Substitutions in a minibinder against RlpA

The target was the probable endolytic peptidoglycan transglycosylase RlpA: MRLALGGSPVSSCDSGHLVSLEAVHPYEVSLARASWYGGRWNGRLTANGEIYDEMSLTAAHRTLPFGSVVRVTNLLSGKQVVVRINNRGPYIAGREIDLSRAAAEAIGLIRSGVGDVAIEVMKSCR

The starting minibinder was: MTERERKILELGKRLLEERGIKYRILGVEFAENPEGNPLYALNALDENREESIQILFLFKDGKVKIAINSETIDEEFEITEEELEAVV

The predicted pose of the binder on its target:
């Protein structure tokens, strides 16, 4: 009995559906400083070989696997956004995640440029 | 470290030196872009500016697209795989 045809495009991530909105470890909320990177980066290759699109909900992280899905909460505003990791960095001490412009806008980080956030890993792709 | 990674590291160092950058290499990571093409990311720190630098090497159709990215650098150019293999 065959349910689907074609290759195995995404074995650990379903691009058409969120696999789960529940955090992988609800007790593992890491505190971090976030920034965002803007339109001058638009169109550049990211470290996973995608093209940075400032309107997409993506982020850079030093160590999370590409494709990981994380929820980022701005501790000042209380707003949250879910992003996919598609790039590396930042490598500056005291900075842990760089959001796309769209992600930063969603949590009210644009004007401040940097802010304190909580990061929850929702899904860690290979 | 593979032979290709060694040449990428050496070329990356030359690219940074040519631009007068005082750097520290943080590492080289392999990935595949969405089309399945090999991509290597060399991550470095510009010690004078205290900013991250990323040099990307995308392999496609016998060519290597090289992108040098930082807050102050936005350069892109191409070499052949043969030119990369010639790096000592």
């Amino acid at each position: 009995m065959r349910l689907a045809l074609g290759g195995s495009p995404v074995s650990s991530c379903d691009s058409g559906h969120l696999v789960s909105l529940e955090a992988v470890h609800p007790y593992e909320v890491s505190l971090a400083r976030a920034s965002w990177y803007g339109g001058r980066w638009n169109g550049r290759l990211t470290a996973n070989g995608e093209i940075y699109d400032e309107m997409s909900l993506t982020a850079a992280h030093r160590t999370l696997p590409f494709g990981s899905v994380v929820r980022v909460t701005n501790l000042l505003s209380g707003k949250q956004v879910v992003v996919r990791i598609n790039n590396r960095g930042p490598y500056i001490a005291g900075r842990e995640i760089d959001l796309s412009r769209a992600a930063a806008e969603a949590i009210g980080l644009i004007r401040s440029g940097v802010g304190d956030v909580a990061i929850e890993v929702m899904k860690s792709c290979r | 470290m593979t032979e290709r990674e060694r040449k990428i590291l050496e070329l990356g160092k030359r690219l940074l030196e040519e631009r007068g950058i005082k750097y520290r290499i943080l590492g080289v990571e392999f990935a595949e872009n969405p089309e399945g093409n090999p991509l290597y990311a060399l991550n470095a720190l510009d010690e004078n500016r205290e900013e991250s630098i990323q040099i990307l090497f995308l392999f496609k159709d016998g060519k290597v697209k090289i992108a040098i990215n930082s807050e102050t650098i936005d350069e892109e150019f191409e070499i052949t795989e043969e030119e990369l293999e010639a790096v000592v």

All structures and effects on binding described here are a prediction model's estimates, presumably reasonable but not measured.

The first variant combined G27D and L39Y, and it ranked far lower than the starting design. Binder G27 had no steady contact, while L39, on the second strand, rested against target A47. The variant could not be placed reliably on the target. Tyrosine may have been too bulky, but replacing a strand glycine could also have disturbed the fold.

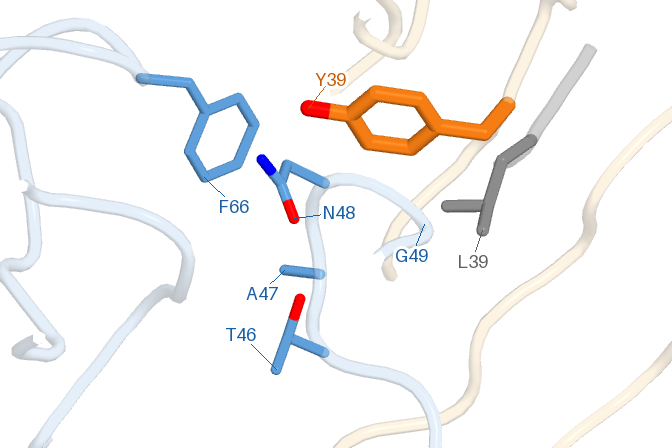
L39Y near target A47, N48 and G49, with the old side chain in gray, the new one in orange and target residues in blue. Here and below, any dashes link polar atoms that lie close in one sampled model; the discussion ignores those that don't recur across predictions.

With L39F and S52T, the modelled interface deteriorated sharply, leaving no dependable binding arrangement. Besides putting another ring at position 39, this changed a third-strand serine that lay against target Y91 and hydrogen-bonded to its backbone. Threonine keeps the hydroxyl, but its extra methyl might obstruct so close an approach.

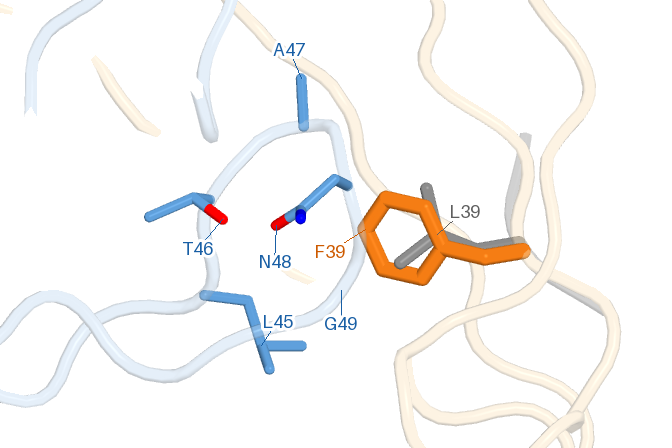
L39F beside target residues L45 to G49.

E32I with E71L ranked far lower, and its position on the target was uncertain. Binder E32 had only grazed target N48, but E71, in a loop, had formed a salt bridge with target R40. Leucine cannot pair with that charge, which offers one possible explanation.

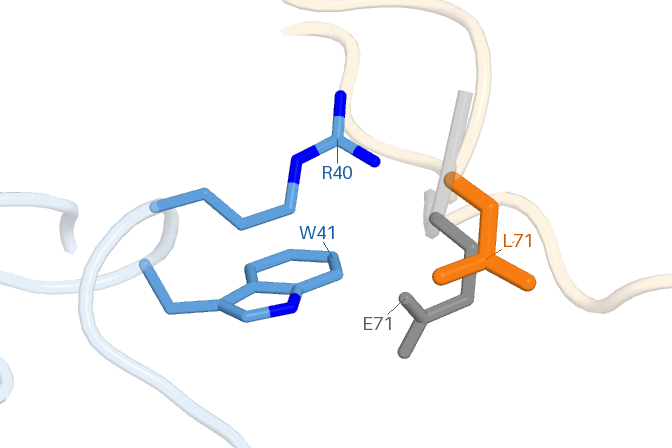
E71L with target R40 and W41.

Next came E29M and I73V, which ranked far lower and gave no trustworthy complex. On the binder's first strand, E29 had leaned on target F66 while forming a salt bridge with R88, and methionine could supply only the nonpolar contact. Binder I73 had hydrogen-bonded to target R44 through its backbone, which valine could in principle still do.

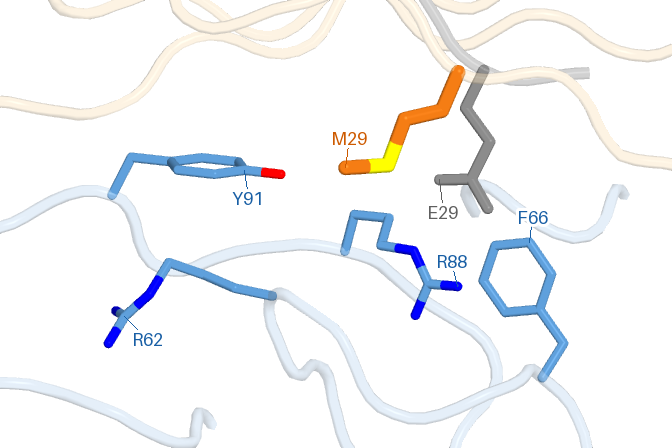
E29M among target F66, R88 and Y91.

The modelled interface also deteriorated greatly with E29K and D74E, again without a reliable placement. Lysine brought a positive charge to the position facing target R88, while glutamate lengthened the binder's fifth-strand partner for target R44. Both variants at position 29 had removed its acid, suggesting that the charge mattered, though neither changed it alone.

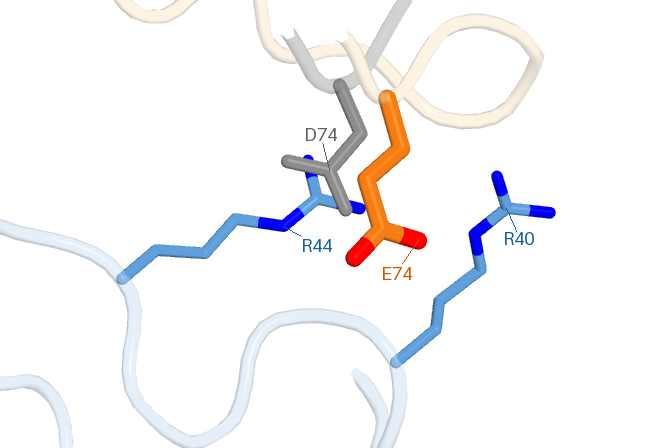
D74E with target R40 and R44.

N43Q and N69L together ranked higher than the start. Binder Q43 stayed against target Y91 without the asparagine's hydrogen bond. On the fourth strand, L69 kept the contact with target W41 and traded a hydrogen bond to R44 for packing against it. Leucine plausibly suited the tryptophan ring and the arginine's hydrocarbon stem, although the credit could not be divided. Despite weaker contact between binder L39 and target A47, and the loss of binder I73's backbone bond, this variant became the current lead.

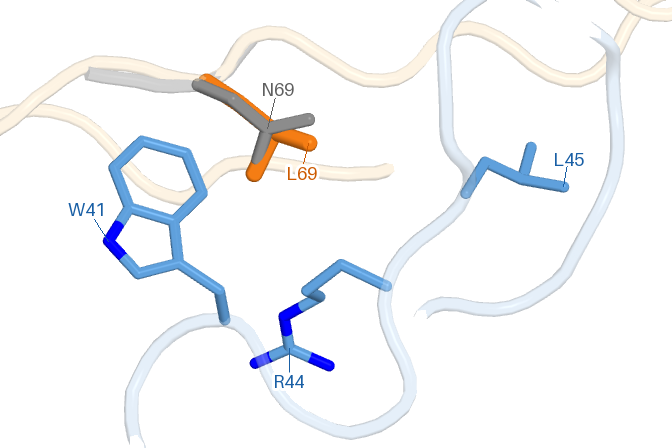
N69L beside target W41, R44 and L45.

Adding A31L and L39Y made the modelled interface deteriorate markedly. Binder A31 had touched target N48 and F66, whereas leucine reached V10 and F66. Y39 made more contacts than the leucine it replaced, including hydrogen bonds to the target backbone at T46 and G49. However, the binder shifted, gaining contacts near target W41 to L45 while losing those of its own N33 and P34 and the bond from S52 to target Y91. The larger side chains seemed to fit only by displacing the binder.

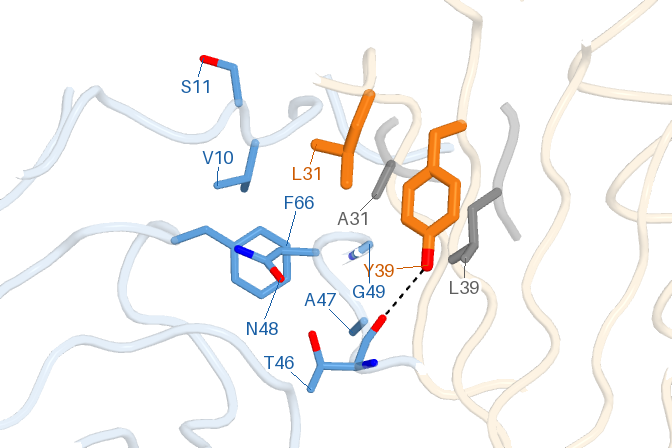
L39Y and A31L with target V10, F66 and the stretch from T46 to G49.

The binder substitutions E50F and Q54L ranked far lower than the current lead, and the model found no convincing placement. Binder E50 had scarcely reached target I92. Q54, on the third strand, had rested on target A47 and hydrogen-bonded to N87, so leucine may have left a polar target group without a partner.

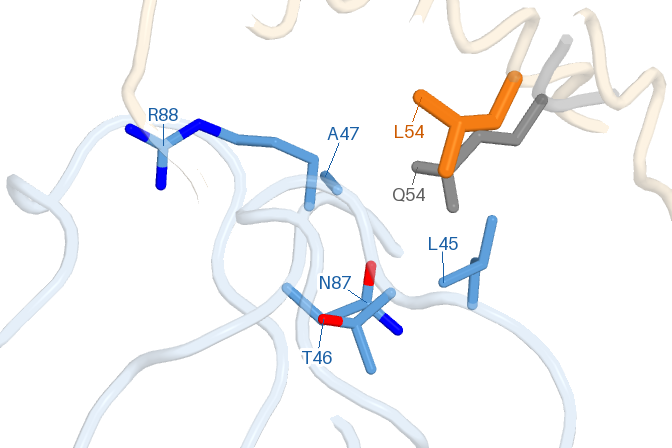
Q54L near target A47, N87 and R88.

With I66V and D74I, the modelled interface improved. Binder position 66 had no steady target contact before or after. I74 gave up the aspartate's salt bridge to target R44 and lay against both R40 and R44. Meanwhile binder E76 took over the salt bridge and E71 gained a backbone hydrogen bond to R40, though Q54 lost contact with target A47. The arginines apparently accepted a nonpolar neighbor when an acid remained nearby. Both substitutions were carried into the current lead.

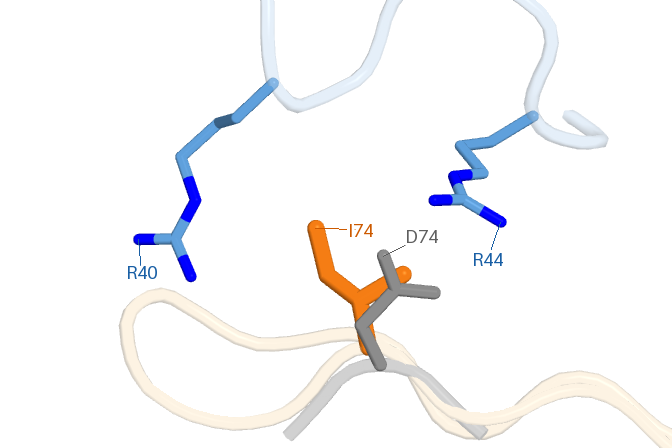
D74I alongside target R40 and R44.

A variant carrying L56V and K65Y ranked lower. Binder L56, on the third strand, had spanned target L45, T46 and A47, but the shorter valine reached only L45. Y65 lost the lysine's faint contact with L45. New contacts from binder L39 and Q54 did not make up the difference, perhaps because valine left this central patch underfilled.

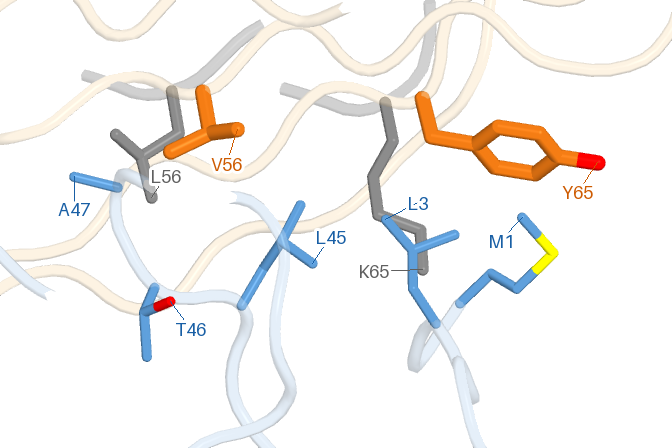
L56V and K65Y with target L45, T46 and A47.

Pairing E51I with E76V ranked far lower, with no reliably modelled complex. Binder E51 had only brushed target I92, whereas E76 had supplied the salt bridge to target R44. With position 74 already nonpolar, valine probably deprived that arginine of its acidic partner.

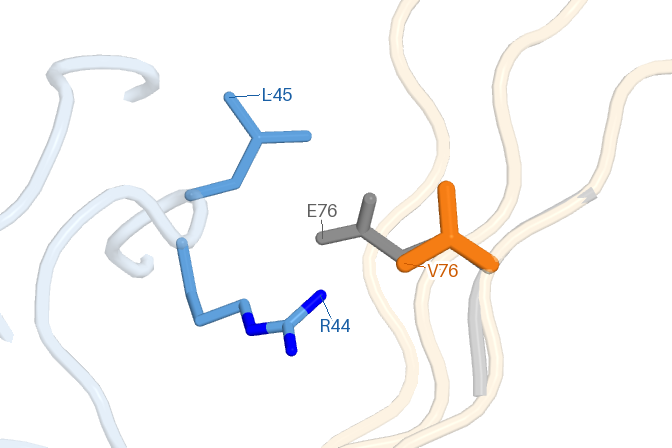
E76V near target R44 and L45, with the variant laid onto the earlier design's pose.

L39I and T72S improved the modelled interface. Isoleucine moved the contact at binder position 39 from target A47 to N48 and G49. Its compact, branched shape suits a strand and may have fitted this target loop better than leucine or a ring. In a binder loop, S72 lost the threonine's marginal contact with target R40, and its contribution was unclear. This variant became the current lead.

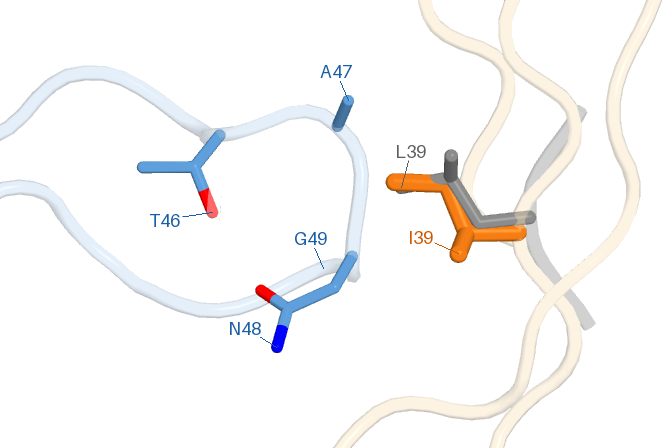
L39I beside target T46, A47, N48 and G49.

After I39F and S52K, the modelled interface deteriorated severely and the binder had no dependable position. Phenylalanine replaced the isoleucine against target N48 and G49, and lysine removed the small hydroxyl bonded to the backbone of target Y91. Every variant with a ring at position 39 had now ranked far lower, though always with a second substitution.

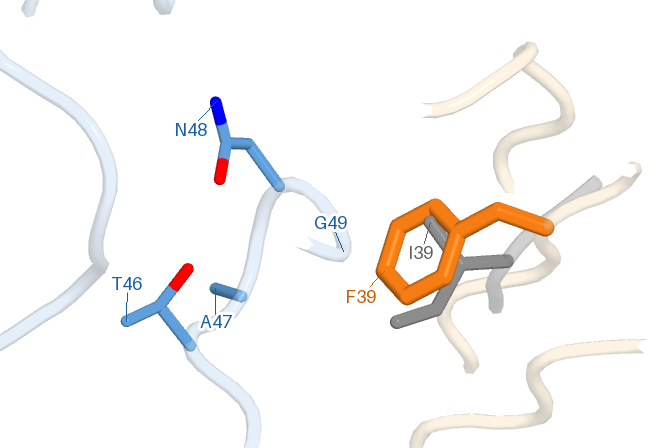
I39F next to target residues T46 to G49.

The combination of N33D and E76Q ranked far lower. Binder D33 touched target G49 just as asparagine had, but Q76 hardly reached target R44, and binder A41 lost contact with target A47. Glutamine is about the size of glutamate, so the result hinted that charge mattered at position 76. The new acid near target E50 might also have been unfavorable.

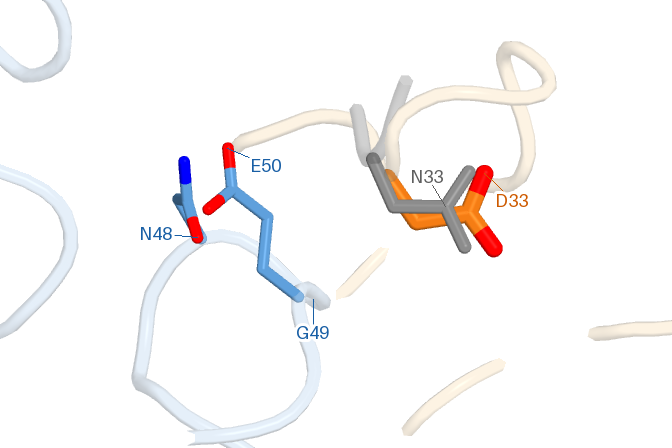
N33D with target N48, G49 and E50.

Q54V plus L58I ranked far lower as well, yielding no credible placement. Valine could not reproduce binder Q54's hydrogen bond to target N87, and isoleucine reshaped the side chain resting on target L45. As with Q54L, the missing polar group was a plausible but unproven cause.

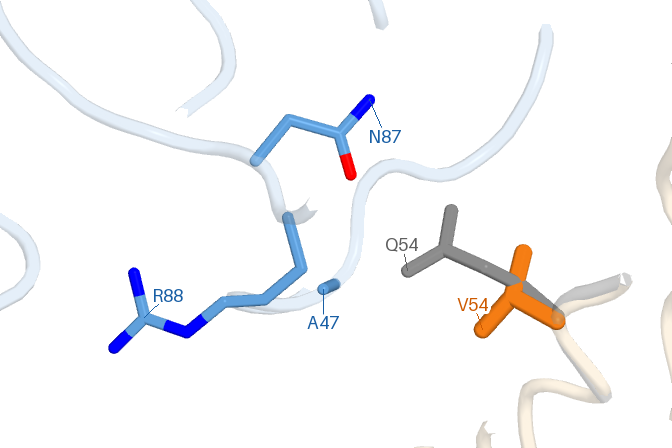
Q54V near target A47, N87 and R88, with the variant laid onto the earlier design's pose.

The modelled interface deteriorated with A31V and P34R. Binder position 31 switched from target F66 to N48. The loop proline had sat against target E50, but arginine only skimmed V10 and E50, forming no salt bridge despite its complementary charge. Binder I39, A41 and K65 also lost contacts, suggesting a less snug fit.

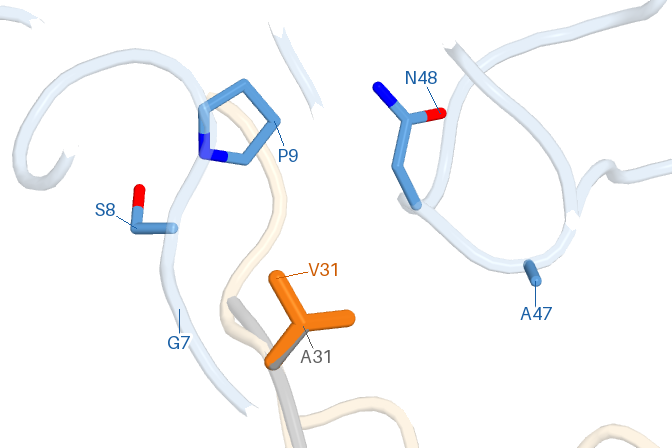
A31V near target P9, A47 and N48, with the old binder laid onto the new pose.

E32W with S52L ranked lower. Binder W32 reached target N48 no better than glutamate had. L52 still touched target Y91 but could not hydrogen-bond to its backbone. Binder N33 and E71 gained polar contacts, while Q43 and L69 lost their packing. Together with the threonine and lysine variants, this suggested that position 52 needed both small size and a hydroxyl.

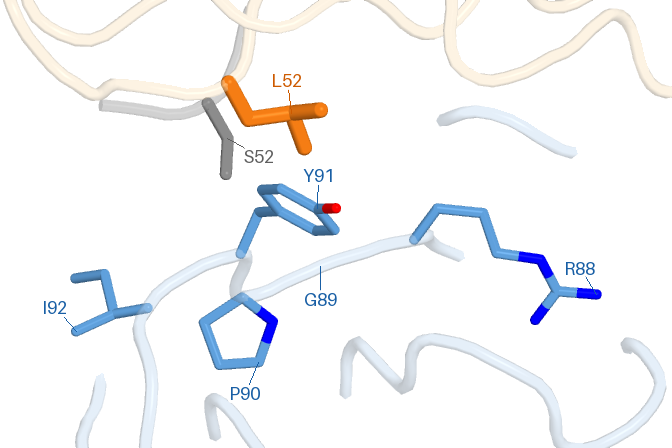
S52L beside target P90, Y91 and I92.

For E51N and I74R, the result was a lower rank. Binder N51 lost a marginal contact with target I92. R74 still lay against target R40 and R44 but placed a positive charge close to both, which probably caused repulsion. Although binder E71 gained a salt bridge to R40, the bond from binder S52 to target Y91 disappeared, as did some packing by binder K65 and L69.

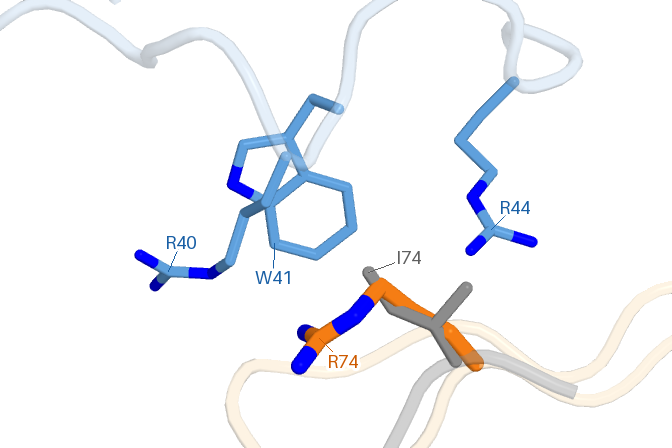
I74R with target R40, W41 and R44.

Under N33G and L56F, the modelled interface deteriorated drastically, and no reliable complex emerged. Glycine removed the binder side chain touching target G49 and may have loosened the end of the first strand. Phenylalanine might have crowded target L45, T46 and A47, where valine had seemed too short.

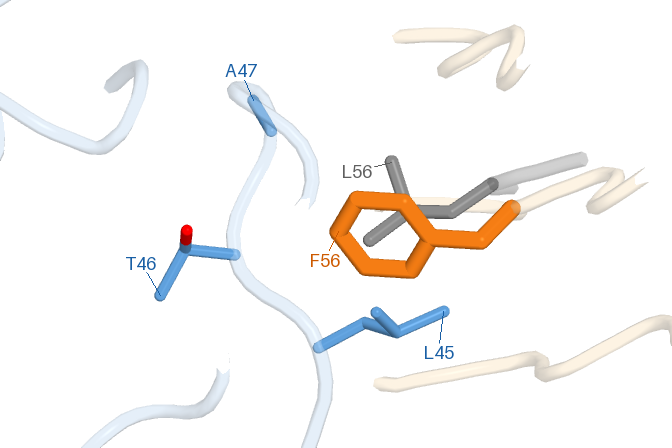
L56F beside target L45, T46 and A47.

The best design overall carried L39I, N43Q, I66V, N69L, T72S and D74I. It ranked far higher than the start, and its interface was predicted with confidence.

Its sequence was: MTERERKILELGKRLLEERGIKYRILGVEFAENPEGNPIYALQALDENREESIQILFLFKDGKVKVAILSESIIEEFEITEEELEAVV

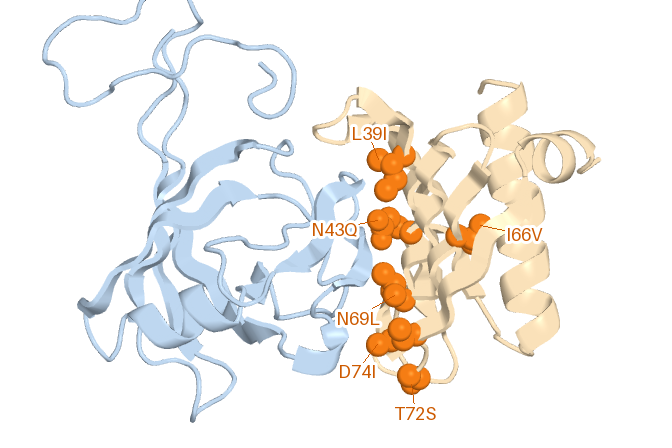
The final complex, with the target in pale blue, the binder in pale orange and side chains that differ from the start as orange spheres.

Because the substitutions came in pairs, preferences at single positions remain inferences. Along the target stretch from L45 to E50, the predictions favor closely fitted, mostly nonpolar binder side chains: leucine at 56 and 58, isoleucine at 39 and alanine at 41, with A31, N33 and P34 retained nearby. Against target R40, W41 and R44, they favor leucine at 69 and isoleucine at 74, flanked by glutamates at 71 and 76.

Around target N87, R88 and Y91, the predictions favor binder Q54 and S52 for hydrogen bonds, E29 for a salt bridge, and L26 and Q43 against the tyrosine. They argue against aromatic rings at 39 or 56, larger residues at 31 or 52, nonpolar replacements at 54, loss of the acid at 29 or 76, and positive charges facing the target's arginines.